The binder covers a helical surface of a MarR family winged helix-turn-helix transcriptional regulator from Leucobacter, where acidic and basic side chains lie alongside a cluster of leucines. The binder is a 114-residue nanobody, numbered sequentially along its chain. All structures and effects on binding described here come from computational prediction, and none has been measured at the bench.

Target sequence: MDLLLATSRFTRTLGRVPGVHHSTVAWRVLGEVSRTPSRISALAQQQRVAQPTMTSLVQRLEGEGWLTRAPDPEDGRATLVAATDAGRAALADYRETAAAAVDPHLARLTDFDRATLLRAAELLHQLSDHIDAATGDAARA

Starting nanobody: QVQLVESGGGLVQAGGSLRLSCAASGSFIYPLRAGWYRQAPGKQRELVAAIYYDGYIKYADSVKGRFTLSRDNAKNTVYLQMNSLKPEDTAVYYCNVRLLLSYWGQGTQVTVSS

Predicted starting complex, target first:
């Protein structure tokens, strides 16, 4: 439990990095569709927001030029949301800005503490992969 | 601990091509970015090309259309294909991987003669 609270709090803290006009949800949506074009309904479910809320968010990011819509190649009646090159560049810039904000604080830690954080990140990725595999089996419909 | 080994530099005539590779050993999982920087004598180190976690590739304006970055995740290796080389591309090229911190290779010299 303490790990979940700590990571959630850390993520919110990084969301306050200067120059950010978009919510943490907006950046997560942009990250997801940069990897995998997605339906708005799937994005709404993943982010635990109502579908009209996700539709409004997608429309705003489209207005920024960061997202585009395309027909699903497997089902031409369905629409996928994908990141544009401008959206992927914006996400990269946001991630670099967040990393730079953390760097001076990481520099004050001991070598042991930084190694501990690096190992923790590896484990969190492994745990996420295992949970996604289990959830993907249950969520496929 | 991540160790980076660069190869593929050398001397080439203008208009020629080189392919740089950077193999990572150790833990190399989900970097923020991996790619190449370069530094010419008397100049600051500058980004050449980087690939991000989501597959997005950023290129310096001066190399767009001439250089191509690629990644082989199974081998923990990134490649930089450099075509249509110019004397201005002469520099030491450094592999860089950003995890928690930045990790750097020792550098490989690229020299483009006119």
């Amino acid at each position: 439990m303490d790990l979940l609270l700590a990571t959630s709090r850390f993520t919110r803290t990084l969301g306050r990095v200067p120059g950010v006009h978009h919510s943490t949800v907006a950046w997560r949506v942009l990250g997801e569709v940069s990897r995998t074009p997605s339906r708005i309904s799937a994005l709404a479910q993943q982010q635990r927001v109502a579908q009209p809320t996700m539709t409004s968010l997608v429309q705003r990011l489209e207005g920024e030029g960061w997202l585009t819509r395309a027909p699903d190649p497997e089902d031409g009646r369905a629409t996928l949301v994908a990141a544009t090159d401008a959206g992927r560049a914006a996400l990269a810039d946001y991630r670099e800005t967040a990393a730079a904000a953390v760097d001076p604080h990481l520099a004050r830690l001991t070598d042991f503490d930084r190694a501990t954080l690096l190992r923790a990140a590896e484990l969190l990725h492994q745990l996420s992969d295992h949970i996604d595999a289990a959830t993907g089996d249950a969520a496929r419909a | 601990q991540v160790q980076l080994v660069e190869s593929g530099g050398g001397l080439v005539q203008a208009g020629g091509s080189l392919r740089l590779s950077c193999a990572a050993s150790g833990s190399f999982i989900y970097p923020l970015r991996a790619g190449w920087y370069r530094q010419a004598p008397g100049k600051q180190r500058e980004l050449v090309a980087a690939i991000y976690y989501d597959g997005y590739i950023k290129y310096a304006d001066s190399v767009k259309g001439r250089f191509t970055l690629s990644r082989d995740n199974a081998k923990n290796t990134v490649y930089l294909q450099m075509n249509s080389l110019k004397p201005e591309d002469t520099a030491v090229y450094y592999c860089n991987v950003r995890l928690l911190l930045s990790y750097w290779g020792q550098g490989t010299q690229v020299t483009v003669s006119s």

At the start, CDR1 hydrogen bonds to target E122 and D129 through S27 and Y30, rests L32 against target R95, and pairs R33 with target E96. In CDR2, Y52 meets target A92 and E96, D54 meets target S34, and Y56 lies across target R88, A89 and A92. CDR3 sets R98 against target D103, L100 among target L106, R114 and L117, and L101 beside target R114. Each round alters the incumbent, the best design so far, and is judged against it.

Round 1 combines Y30R in CDR1 with Y52K in CDR2, and predicted affinity is about the same. Each tyrosine trades a hydrogen bond for a salt bridge, R30 with target D129 and K52 with target E96. Binder Y53 gains contact with target R95, while binder Y56 leaves target A92. The new charge pairs may simply repay what the rings provided. The starting design stays the incumbent.

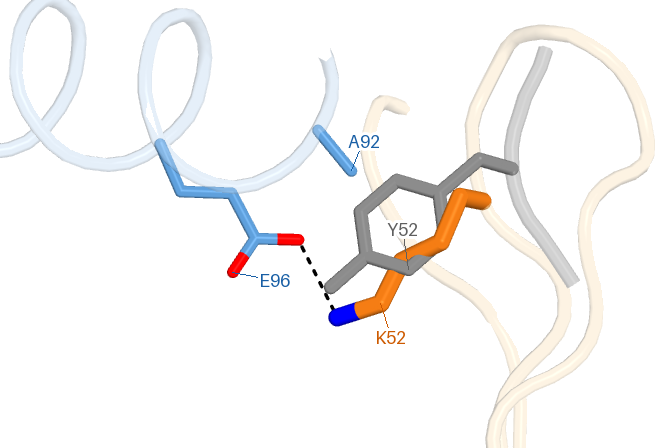
Y52K beside target A92 and E96, with the old side chain in gray, the new one in orange and target residues in blue. In every panel, a dashed line is a polar contact in that particular model; only those that persist from model to model count as bonds in the text.

Round 2 pairs R33K in CDR1 with Y56E in CDR2 and is predicted to be severely damaging. The variant cannot be placed reliably on the target, so its contacts are unknown. It alters the partner of target E96 and replaces the ring covering target R88, A89 and A92 with an acid. Either substitution, or both, could be responsible.

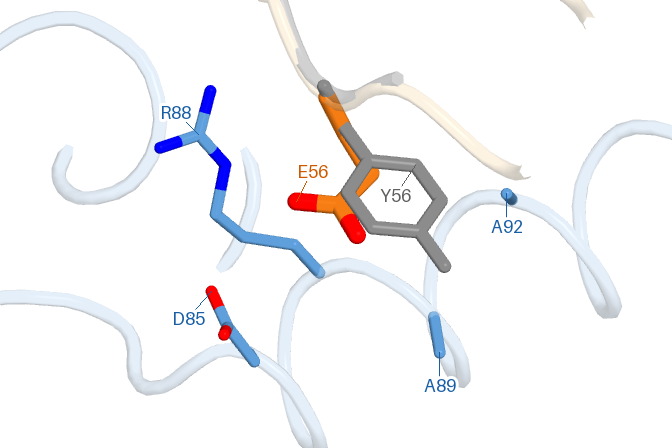
Y56E laid onto the earlier design's pose, near target D85, R88, A89 and A92.

In round 3, L100I in CDR3 is predicted to be tolerated. Isoleucine keeps the contacts with target L106, R114 and L117 and also reaches L118. This largely nonpolar patch seems to accept either isomer, but the added contact brings no clear benefit, and leucine stays.

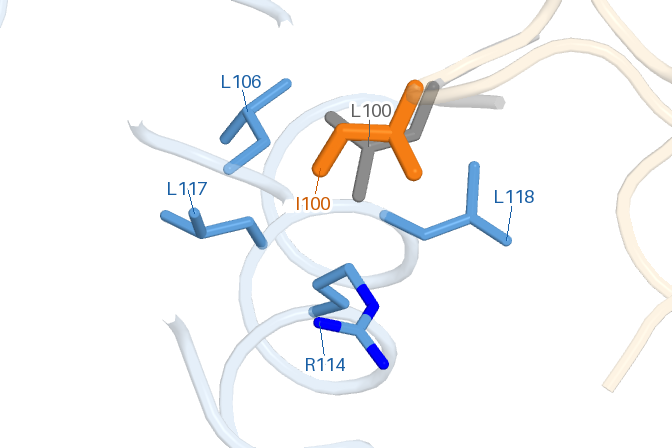
L100I among target L106, R114, L117 and L118.

Round 4 tries R33S alone, and predicted affinity is lower. Arginine lies against target E96 and forms a salt bridge with it, whereas serine makes no lasting contact. The likely cause is that a short, neutral side chain can neither reach the acid nor complement its charge.

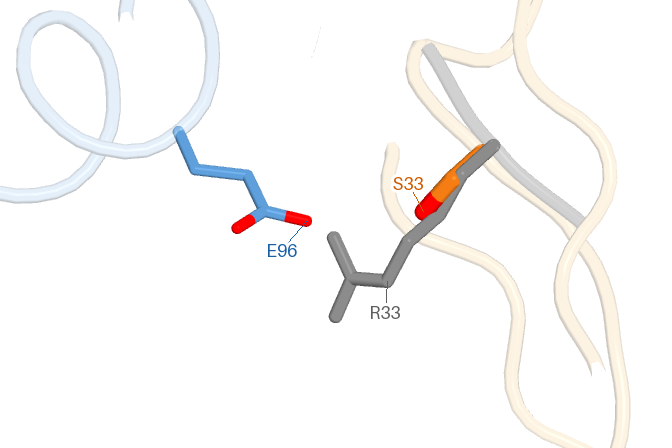
R33S and target E96.

Round 5 makes D54E and Y56W in CDR2, a pair predicted to be advantageous. Where aspartate touches only target S34, the longer glutamate meets G31, S34 and R35 and forms a salt bridge with R95. Tryptophan keeps target R88 and A89 but gives up A92. Around target E96, binder R33 loses its close packing, and binder Y52 loses both packing and its hydrogen bond. The acid's extra reach plausibly outweighs these losses, although neither substitution is tested alone. Both are carried forward in the new incumbent.

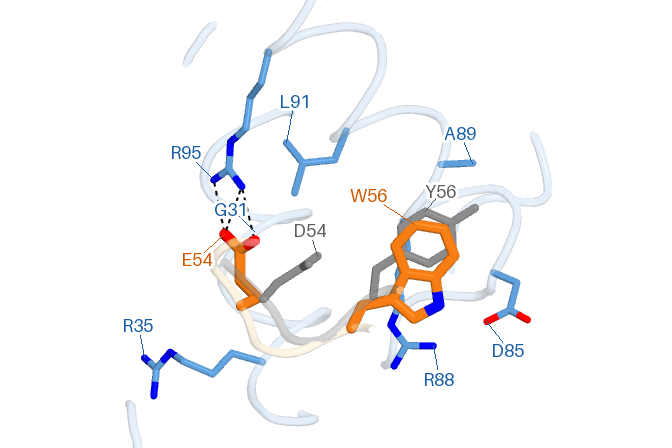
D54E and Y56W with target G31, R35, D85, R88, A89, L91 and R95.

With Y53G in CDR2 and L100E in CDR3, round 6 has much lower predicted affinity. Glycine removes the ring that rests on target H125. Glutamate still meets target R114 and L118 but loses L106 and L117, and binder L101 also leaves target L106. Placing a charge among leucines is probably costly, even with an arginine nearby, but that cost cannot be separated from the loss of the ring.

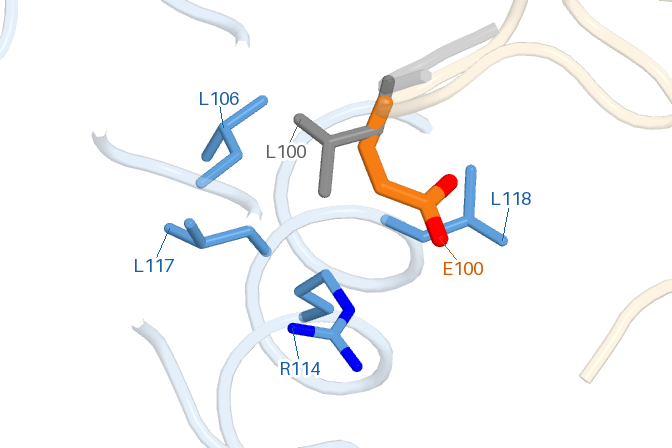
L100E with target L106, R114, L117 and L118.

Round 7 substitutes CDR3 neighbours, L100P and L101I, and is predicted to be damaging. Proline touches target A99 and L106 but loses R114, L117 and L118, while isoleucine keeps only L106. A new backbone hydrogen bond from binder F28 to target E122 and a salt bridge from binder R98 to target E96 do not make up the difference. Proline's constrained backbone may reshape the loop, though the isoleucine could contribute too.

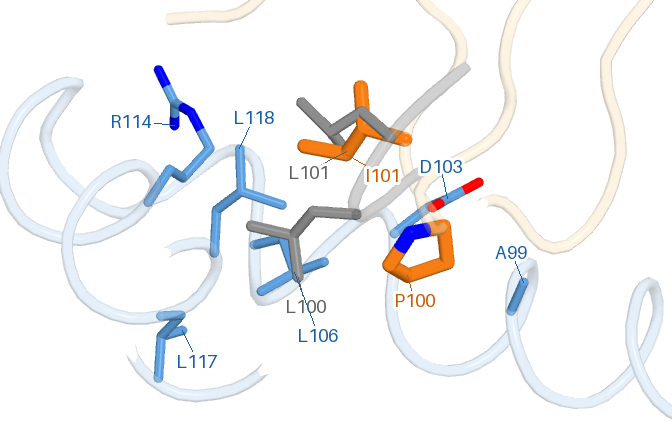
L100P and L101I with target A99, D103, L106, R114, L117 and L118.

Round 8 brings together R33T in CDR1 and E54A in CDR2, and predicted affinity is far lower. Threonine loses the salt bridge to target E96 and finds no stable partner. Alanine retains contact with target R35 alone, giving up G31, S34 and the salt bridge to R95. The drop is larger than with R33S, which is consistent with both charge pairs mattering.

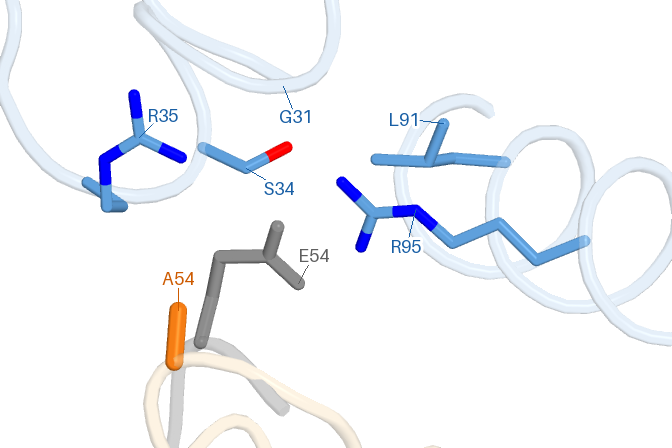
E54A with target G31, S34, R35, L91 and R95.

In round 9, Y30A in CDR1 and Y53G in CDR2 are together predicted to be damaging. Both tyrosines lie against target H125 in the incumbent. Alanine still touches it and binder I29 joins in, but glycine has no steady contact. The histidine seems to favor a broad aromatic neighbour, though this pair does not show which ring matters more.

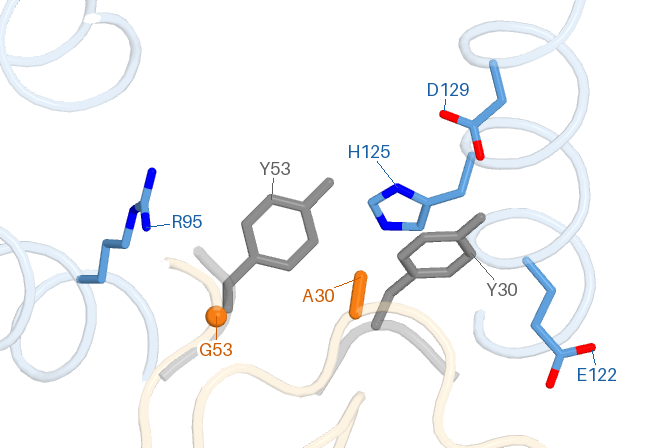
Y30A and Y53G with target R95, E122, H125 and D129.

Round 10 tests S27I in CDR1 with Y53T in CDR2, giving much lower predicted affinity. In the incumbent, S27 only grazes target E122 and Y53 rests on target H125. No dependable arrangement emerges for the variant, so contacts cannot explain the result. This is another loss involving removal of the ring at position 53, again alongside a second substitution.

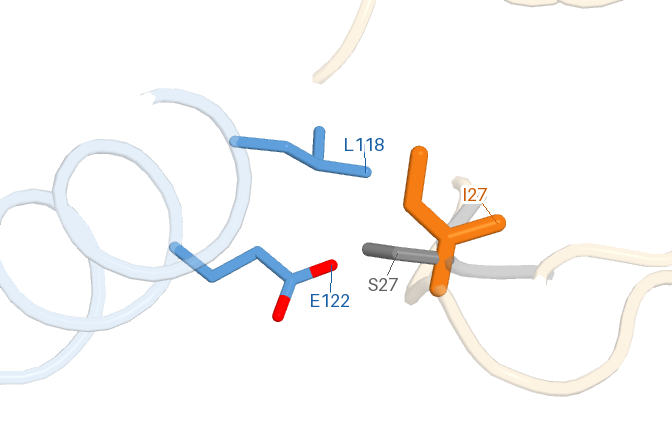
S27I near target L118 and E122.

G55D in CDR2, the substitution of round 11, leaves predicted affinity essentially unchanged. Neither glycine nor aspartate holds a contact with the target. Although it sits between binder E54 and W56, the position appears to have room for an acid that does nothing at the interface. Glycine is retained.

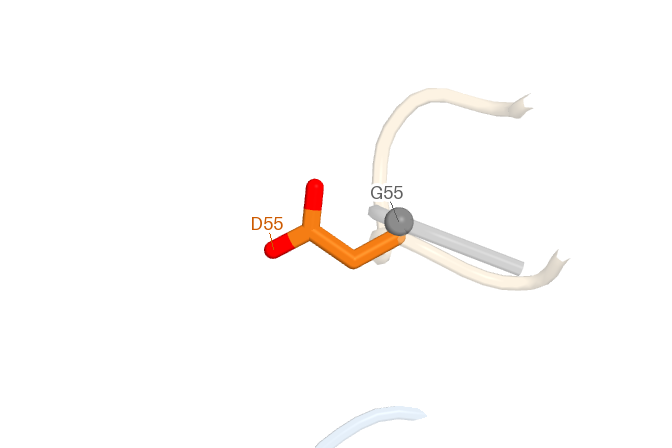
G55D, with no target residue close enough to be drawn.

Round 12 makes Y53F in CDR2, which is predicted to be tolerated. Phenylalanine lies against target H125 as tyrosine does. The hydroxyl therefore looks dispensable, and whatever this position contributes probably comes from the ring. The incumbent keeps its tyrosine.

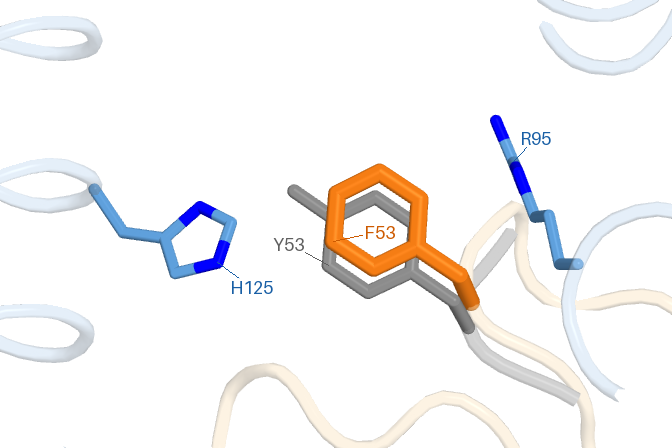
Y53F beside target R95 and H125.

For I29V in CDR1, round 13 finds predicted affinity about level. Isoleucine only brushes target E122, and the smaller valine has no persistent contact. Binder L101 also loses target R114. Both contacts seem peripheral, and the substitution is not adopted.

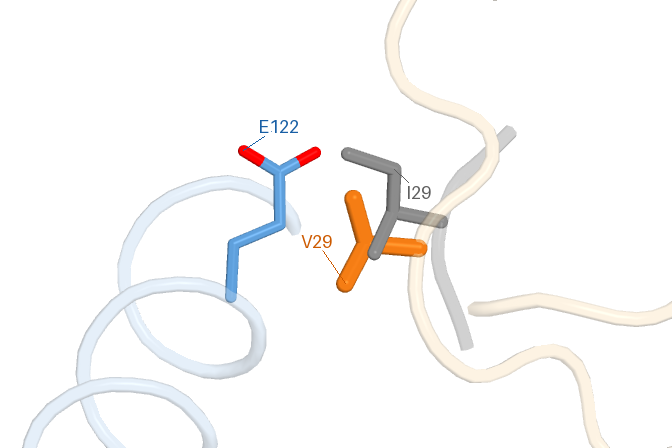
I29V near target E122.

Round 14 introduces L100Q in CDR3, and it is predicted to be tolerated. Glutamine keeps target L118 but loses L106, R114 and L117, so the contacts do not explain the unchanged outcome. It does suggest that lost leucine packing alone is not behind rounds 6 and 7, where charge, backbone constraint or the accompanying substitutions are likelier causes. Leucine remains in place.

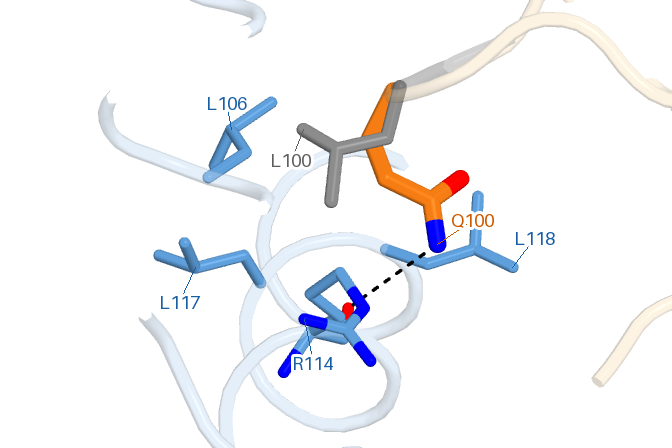
L100Q with target L106, R114, L117 and L118.

In round 15, R98K in CDR3 makes little difference to predicted affinity. Lysine preserves the salt bridge to target D103 but loses arginine's hydrogen bond to the backbone of target A99. Elsewhere, binder R33 and Y52 recover contacts with target E96, and binder W56 reaches target A92. A positive charge may be enough here, or those gains may offset the lost bond. The incumbent stands.

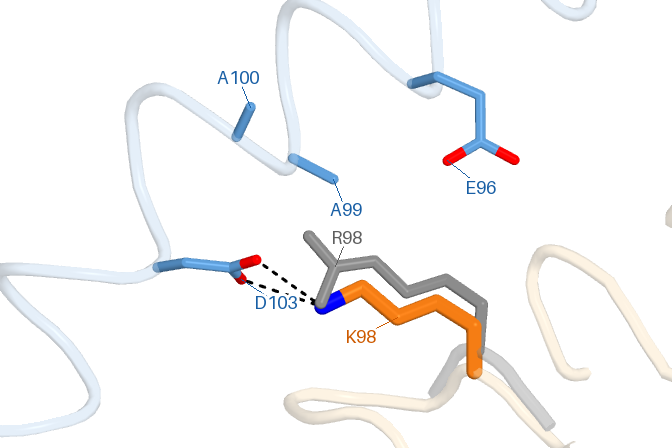
R98K with target E96, A99, A100 and D103.

Round 16 makes P31A in CDR1, and predicted affinity is higher. Neither proline nor alanine holds a contact with the target, but neighbouring binder Y30 gains target Q126, while binder L101 loses target R114. The effect is presumably indirect: freeing the backbone from the proline ring may let CDR1 settle more comfortably against the helix. This variant becomes the incumbent.

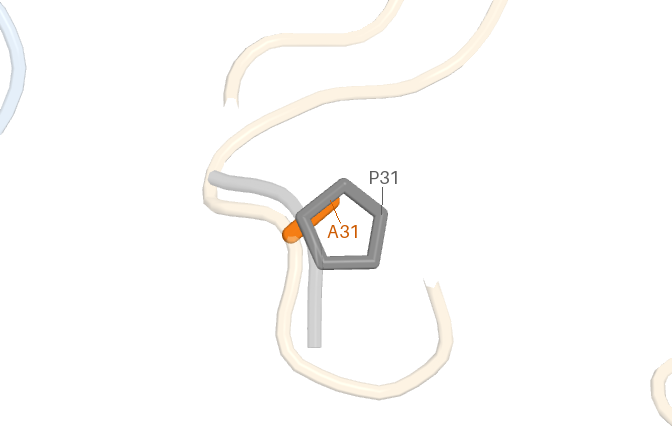
P31A, with no target residue near enough to be shown.

The best design overall carries P31A, D54E and Y56W. Its predicted affinity is much higher than that of the starting nanobody, and its interface is modelled with confidence.

Final nanobody: QVQLVESGGGLVQAGGSLRLSCAASGSFIYALRAGWYRQAPGKQRELVAAIYYEGWIKYADSVKGRFTLSRDNAKNTVYLQMNSLKPEDTAVYYCNVRLLLSYWGQGTQVTVSS

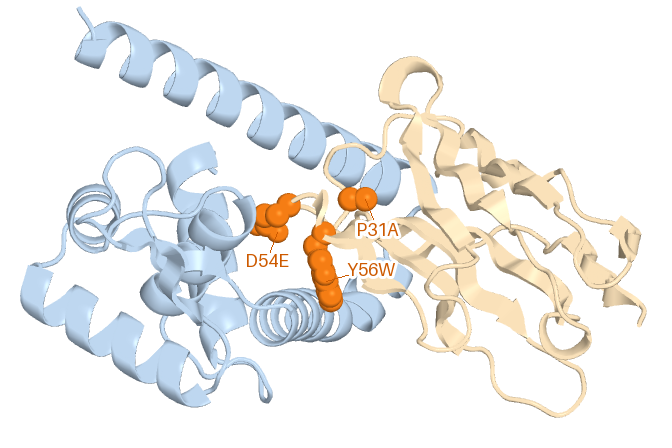
The whole final complex, with the target in pale blue, the binder in pale orange and the side chains of P31A, D54E and Y56W as orange spheres.

The predictions favor a binder that meets this target's charges with long side chains of opposite sign. That means arginine at binder position 33 for target E96, glutamate at 54 for target R35 and R95, and arginine or lysine at 98 for target D103. Aromatic rings accompany these pairs: tyrosine or phenylalanine at 53 against target H125, and tryptophan at 56, which in the final model covers target R88 and A89 and hydrogen bonds to D85. The support for E54 and W56 as improvements applies to the pair. Binder Y30 engages target H125, Q126 and D129, and binder Y52 rests on target A92, although arginine and lysine together can stand in for these tyrosines.

In CDR3, leucines at 99, 100 and 101 cover the patch formed by target L106, R114, L117 and L118, with isoleucine or glutamine also accepted at 100. Away from direct contact, alanine is favored over proline at 31, while valine at 29 and aspartate at 55 are neutral. The predictions argue against a short side chain at 33. On the weaker evidence of paired substitutions, they also discourage truncating 54, removing the ring at 53, putting an acid at 56, and placing glutamate or proline at 100.